# Designing a minibinder for a fish long-chain-fatty-acid--CoA ligase

This site asks a binder to cover nonpolar side chains on neighbouring helices while satisfying the acidic groups and exposed backbone around them. Burying a greasy patch helps little if a nearby polar group loses its water and gains no partner.

The target is a long-chain-fatty-acid--CoA ligase from Teleostei, possibly a single domain of it, and the binder has 86 residues. All structures and binding outcomes here come from a predictive model, not from experiment.

Target sequence: MEGENVATNEVTDILITVDCIEEANVYGVKVPGHEGRIGMAAVKLKDGHEFDGSDTYECVKTSLPIYARPRFIRIQNSLALTGTFKKIKAKLAEDGFNPATIHDPLYILDENKGYIPMTQEMYDSISSGRVRL

Starting binder: MIFRLGDREYSLEEMRRMVREGNPPPSFSYASYLGLAAFYLFIKNNGRFTPSVKRRLPKLRVERVSERVIEVRLLSGELALRIVLD

The predicted pose of the binder on its target:
Amino acid sequence: MEGENVATNEVTDILITVDCIEEANVYGVKVPGHEGRIGMAAVKLKDGHEFDGSDTYECVKTSLPIYARPRFIRIQNSLALTGTFKKIKAKLAEDGFNPATIHDPLYILDENKGYIPMTQEMYDSISSGRVRL
Amino acid sequence: MIFRLGDREYSLEEMRRMVREGNPPPSFSYASYLGLAAFYLFIKNNGRFTPSVKRRLPKLRVERVSERVIEVRLLSGELALRIVLD
């Protein structure tokens, strides 16, 4: 997470105020060209809900400073959220944010559009350094 | 209406501006961040904490402590938001 004044569990507690979100697990991923780690959340949706990127962004924007907002979201409705959070976070962080290797739906924070679907082109641009987060 | 987050009070317009602009002060505590989330849902729902709104705030307890005062607290008892109604 960029900004170390907001703990990951605090970000989690804000994310669960989003109507479609049942559970969240916040962790950091490495992104080329960035010092430290960038915030990411694995999210379980409530039964019968689809991910609402606009509502999620409004909740996150309202309640979190820019540096604490997850830049990426991964939807994990079939839960690998059992077990210790420490081991689960380590595996999620290792997985990173690459849509070529992650088959769960991925979203990226766009400051104008909210959380929009992550594409391979976006990932390539970020990882090559052509785009900064 | 008057809203308290942390050690400061805000008017409705100040609170609405904070929500509209986003990026709340980094000096806000965890309780104040959750207080902002509660405020947002309160205003979005016509100034009411309905049962559906409360279900979106599982880490908070909402209590009307007098005719004009609503307190929103963390489960620990720490104040997240106080609302003084007109």

Each round makes one or more replacements in the parent, the best design so far, and is judged against it. At the start, the binder's second helix lies across the site, flanked by contacts from its first and third helices and adjoining loops.

## The second helix

Round 1 changes A to I at position 37, in the second helix, where the alanine's backbone hydrogen bonds to target S63. This is predicted to weaken binding sharply, and the parent stays. No reliable pose emerges, so one can only infer that the branched side chain is hard to accommodate in this particular parent.

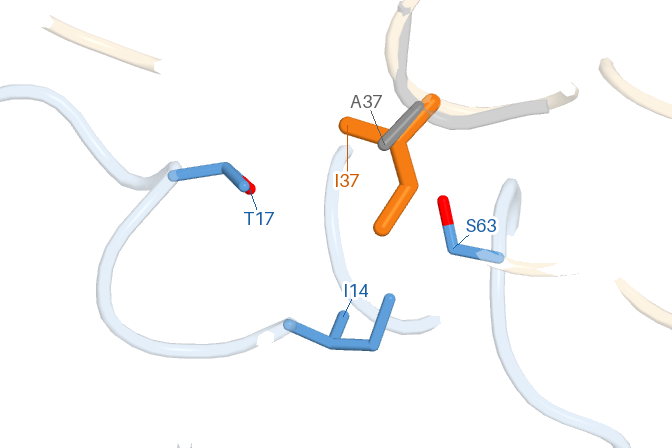
A to I at position 37, laid onto the parent's pose near target I14, T17 and S63, with the old side chain gray, the new one orange and target residues blue. In every panel, a dashed line is a polar contact in that particular model; the discussion ignores those that don't recur across predictions.

Round 2 changes Y to R at position 33, a turn earlier, where the tyrosine rests against target P65. The replacement is predicted to strengthen binding greatly, and this design becomes the parent. R33 keeps the P65 contact, forms a salt bridge with target E10 and hydrogen bonds with target S63, including its backbone. Arginine probably suits the spot because its long stem can pack while its charged tip reaches polar partners.

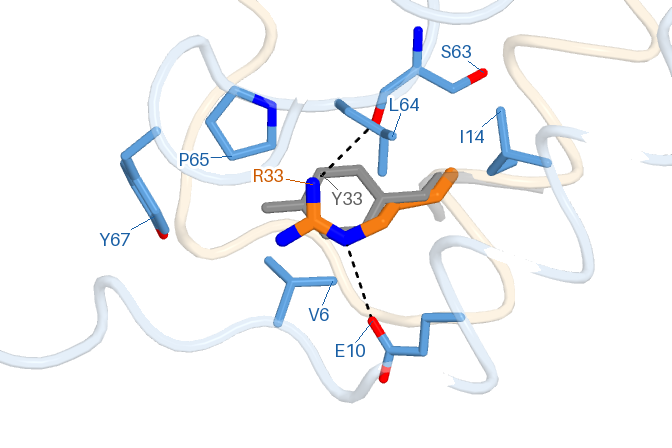
Y to R at position 33, with target E10, S63 and P65.

## The first loop and its neighbouring helices

Round 3 combines N to R at position 23, F to Y at position 28 and R to P at position 33. In the loop after the first helix, N23 only grazes target K61, P65, I66 and R69, and F28 has no steady contact; R33 holds target E10, S63 and P65. The set is predicted to be very harmful and yields no dependable pose. Proline removes the salt bridge and can disrupt a helix, making it a plausible but unproven cause.

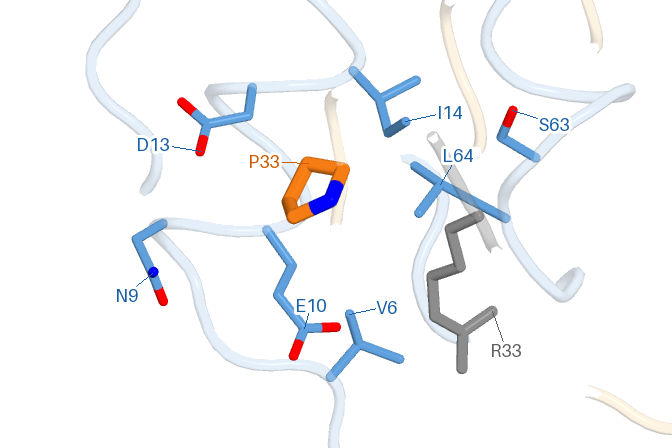
R to P at position 33, laid onto the parent's pose near target E10, I14 and S63.

Round 4 makes N to Q at position 23, P to F at position 24 and R to I at position 56. Next to the lightly engaged N23, P24 lies against target T62, S63 and L64. R56, in the third helix, forms a salt bridge with target D55, hydrogen bonds to the T17 backbone and touches D19. Binding is predicted to weaken severely, with no convincing placement. Isoleucine cannot supply those polar bonds, though the loop replacements may also contribute.

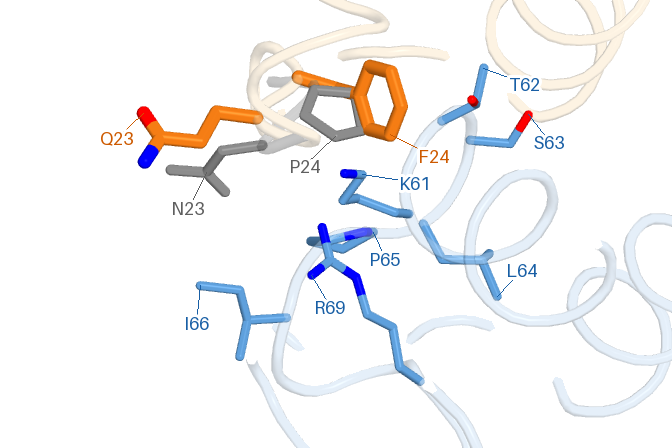
P to F at position 24 and N to Q at position 23, laid onto the parent's pose near target T62, S63 and L64.

Round 5 tries P to V at position 24 alone, removing the ring that meets target T62, S63 and L64. This too is predicted to weaken binding greatly. V24 touches only S63, although binder R20 gains a backbone hydrogen bond to target K61. Lost packing or loop rigidity may matter in this parent.

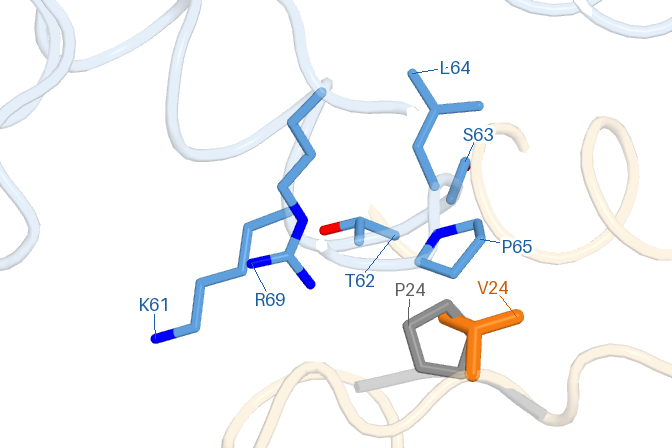
P to V at position 24, with target T62, S63 and L64.

Round 6 pairs P to A at position 24, the same packing proline, with E to P at position 67 and L to K at position 85, both loop residues without steady target contacts. The combination is predicted to be very harmful, and its pose is uncertain. The distant replacements could disturb the binder's fold, so alanine cannot be singled out.

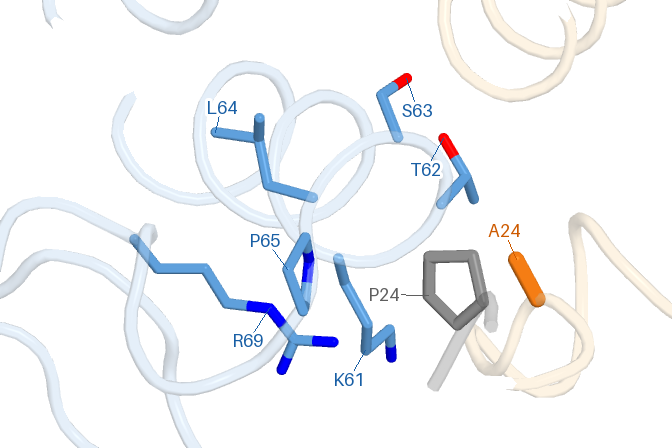
P to A at position 24, with target T62, S63 and L64.

## The flanks and centre of the site

Round 7 changes R to H at position 56, whose arginine engages target D55, T17 and D19. The model predicts much weaker binding. H56 hydrogen bonds to target K46 and the I16 backbone and touches T17 and D19, but the D55 salt bridge disappears. Binder L34 also leaves target I14, and binder K59 trades its packing for a salt bridge with target D13. Histidine, shorter and mostly neutral, seems a poor substitute between aspartates.

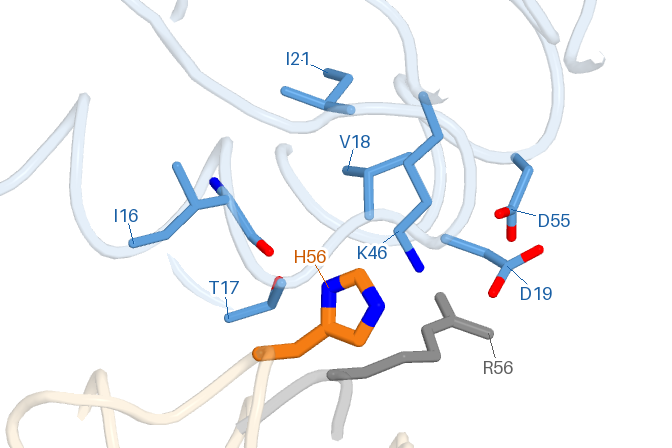
R to H at position 56, with target I16, T17, D19, K46 and D55.

Round 8 changes G to M at position 22, where the loop backbone hydrogen bonds to target R69. The replacement is predicted to be very harmful, leaving no trustworthy pose. The loop may need a backbone shape that glycine adopts easily, or may lack room for a side chain.

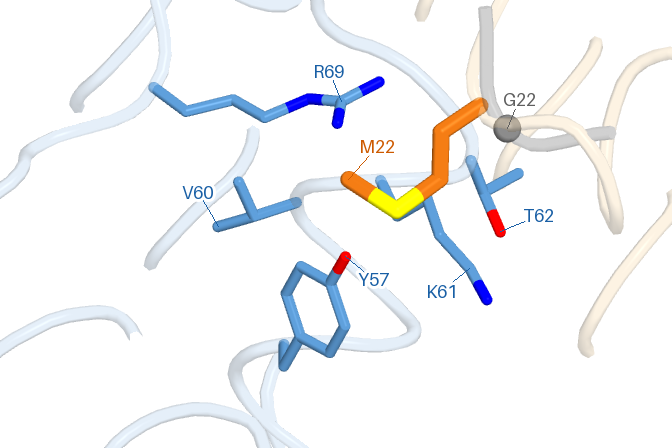
G to M at position 22, laid onto the parent's pose near target K61, T62 and R69.

Round 9 changes L to Q at position 34, a second-helix residue that leans on target I14. Predicted binding weakens steeply, and the binder cannot be placed reliably. A polar amide is probably a poor cover for isoleucine.

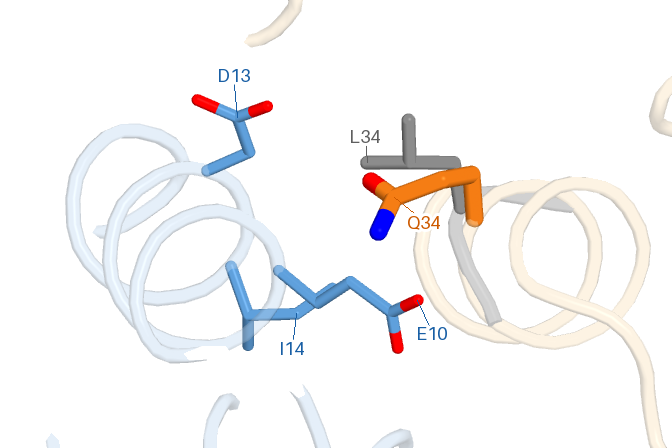
L to Q at position 34, laid onto the parent's pose near target E10, D13 and I14.

Round 10 changes R to Q at position 33, the link to target E10, S63 and P65. This is predicted to weaken binding heavily, again without a settled pose. Glutamine can hydrogen bond, but lacks the charge and reach that likely make arginine useful.

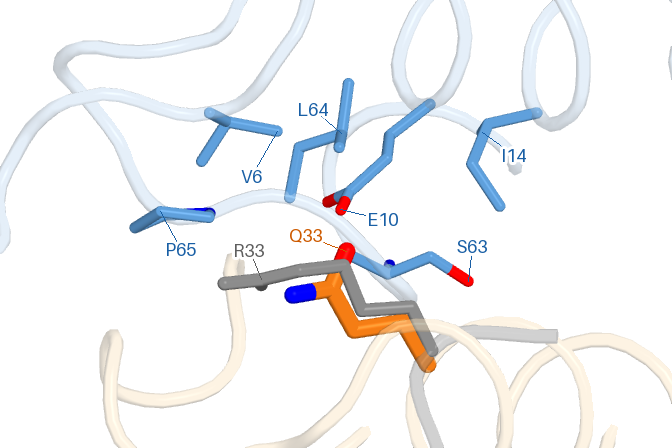
R to Q at position 33, laid onto the parent's pose near target E10, S63 and P65.

## The contacts with target T62, S63 and D13

Round 11 brings together V to I at position 19, P to A at position 24 and Y to R at position 30. V19, in the first helix, touches target T62, and P24 covers T62 through L64. Y30, in the second helix, lies against target E10 and D13 and hydrogen bonds to D13. The set is predicted to be harmless but no improvement, so the parent stays. I19 keeps T62, A24 merely brushes it, and R30 touches E10 and forms a salt bridge with D13. Proline is thus dispensable in this combination, though gains and losses may be cancelling.

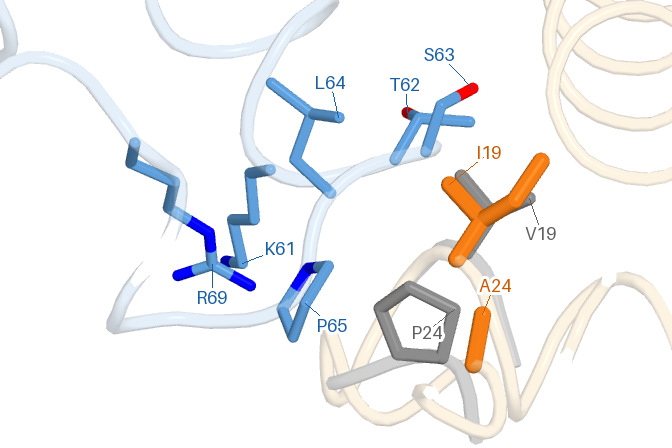
P to A at position 24 and V to I at position 19, with target T62, S63 and L64.

Round 12 makes G to Y at position 22, P to K at position 26 and R to K at position 33. G22 bonds to target R69, P26 in the same loop skims target Y67, and R33 spans target E10, S63 and P65. Together they are predicted to be very harmful, and no credible pose results. Lysine keeps the charge at 33 with fewer hydrogen bond donors, but losing the glycine could suffice, as in round 8.

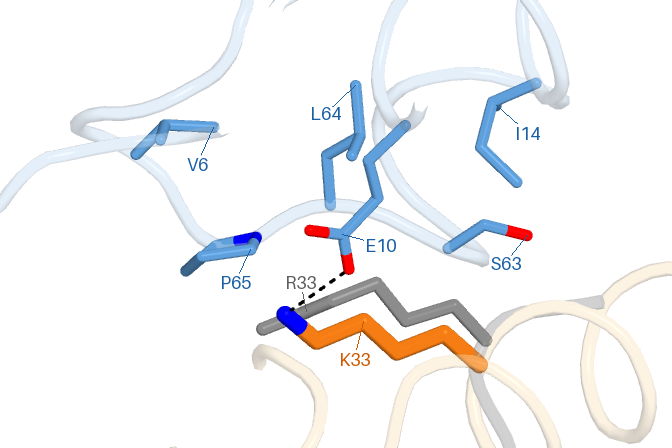
R to K at position 33, with target E10, S63 and P65.

Round 13 combines Y to H at position 30, A to T at position 37 and R to K at position 56. The old residues engage target E10 and D13, target S63, and target T17, D19 and D55, respectively. Binding is predicted to weaken greatly. H30 keeps the tyrosine's contacts, and T37 touches T17 and hydrogen bonds to S63. K56 pairs with D19 but loses D55 and the T17 backbone, while binder R33 loses its bond to the S63 backbone. The losses at 56 echo round 7, though they are not isolated here.

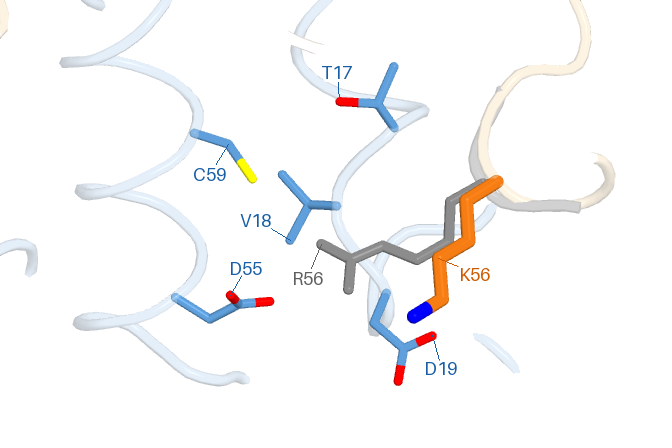
R to K at position 56, with target T17, D19 and D55.

Round 14 makes R to K at position 16, P to V at position 24 and A to I at position 37. R16, in the first helix, has no steady contact, P24 covers target T62 through L64, and A37 bonds through its backbone to target S63. The combination is predicted to strengthen binding, and all three replacements enter the new parent. K16 stays clear of the target, V24 touches S63, and I37 nestles against target I14, T17 and S63; binder Y40 gains contact with target E58.

Both V24 and I37 are predicted to be very harmful singly, although round 1 tests I37 before R33 is present. Perhaps the altered loop or R33 lets isoleucine seat properly, but no single replacement can be credited.

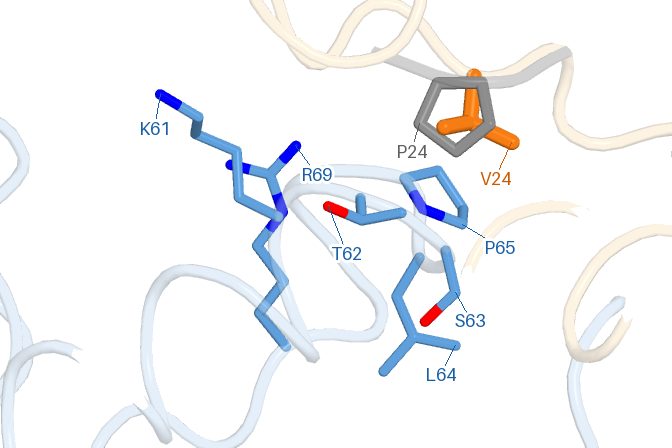
P to V at position 24, with target T62, S63 and L64.

Round 15 tries V to I at position 19 alone, against target T62. It is predicted to be harmless, without a gain, and is not kept. I19 retains that contact, and binder I37 also reaches target C59 and T62. Either branched side chain appears adequate.

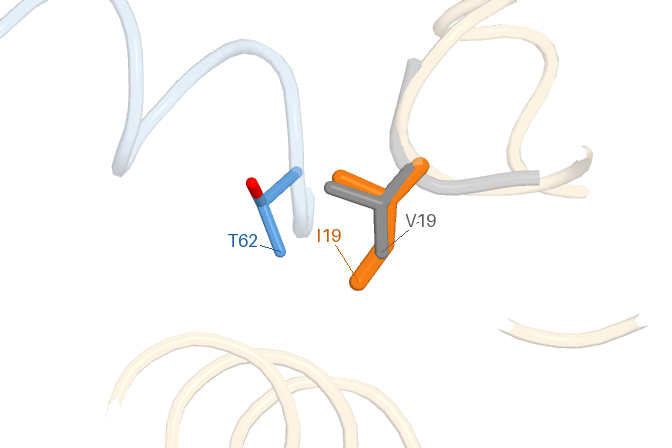
V to I at position 19, with target T62.

Round 16 tries Y to R at position 30 alone, removing the ring that meets target E10 and hydrogen bonds to D13. The replacement is predicted to weaken binding greatly. R30 touches E10 and forms a salt bridge with D13, while binder K59 loses its packing on D13 and I37 gains target C59 and T62. These contacts do not explain the drop well, and round 11 tolerates the same arginine, so its effect seems to depend on context.

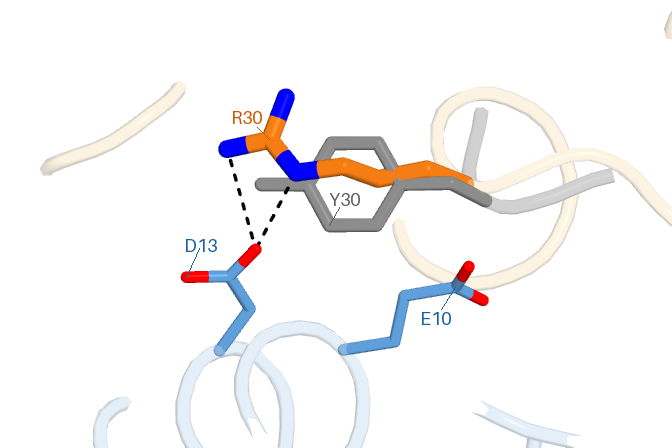
Y to R at position 30, with target E10 and D13.

Round 17 combines I to V at position 37, K to D at position 44 and P to E at position 58. I37 sits against target I14, T17 and S63; K44, further along that helix, lightly touches target D55; and the loop residue P58 rests on target I16. The set is predicted to be very harmful, with no secure pose. New acids near an acidic surface may be repelled, and valine fills less space, but these effects cannot be separated.

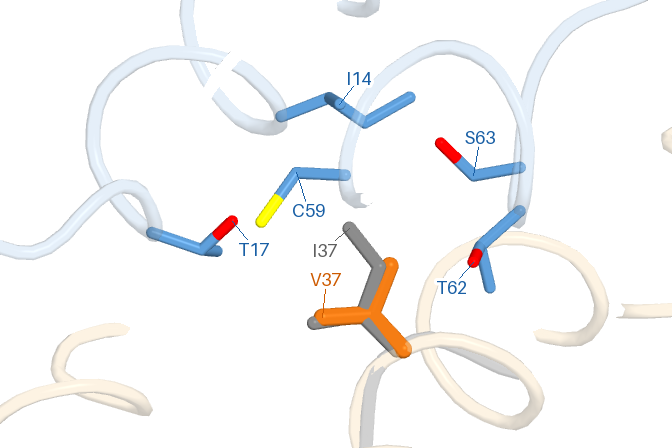
I to V at position 37, laid onto the parent's pose near target I14, T17 and S63.

## What the site asks of a binder

The best design comes from round 14 and differs from the start by K16, V24, R33 and I37. It is predicted to bind much more strongly than the start, with a confidently modelled interface.

Final binder: MIFRLGDREYSLEEMKRMVREGNVPPSFSYASRLGLIAFYLFIKNNGRFTPSVKRRLPKLRVERVSERVIEVRLLSGELALRIVLD

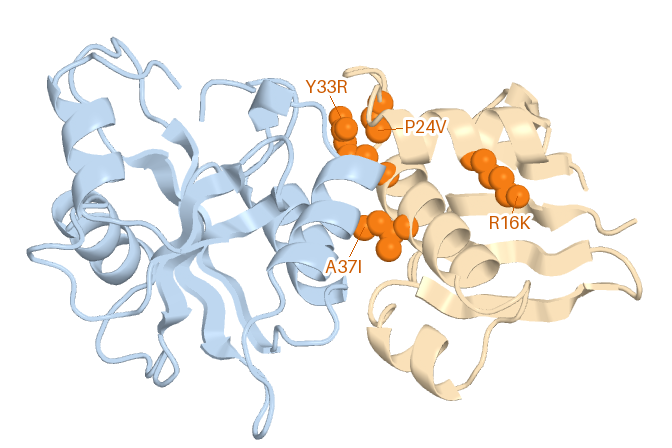
The final complex, with the target pale blue, the binder pale orange and the side chains that differ from the start as orange spheres.

The predictions favor arginine at binder positions 33 and 56, each joining a target acid to target backbone: E10 and S63 for the first, D55 and T17 for the second. Between them, they favor isoleucine at 37 against target I14, T17 and S63, but only as tested alongside K16, V24 and R33.

Around that core, they favor glycine at 22 beside target R69, tyrosine at 30 against target E10 and D13, and valine or isoleucine at 19 on target T62. Leucine is the safer choice at 34, although it has no steady contact in the final model. Binder R20, Y40, P58 and K59 complete the rim, but none is tested alone.

The predictions argue against shortening or neutralizing the two key arginines, adding bulk at 22, making 34 polar and, less certainly, placing acids at 44 and 58. A new salt bridge does not guarantee better predicted binding, and replacements at 24, 30 and 37 are best judged together with the rest of the design.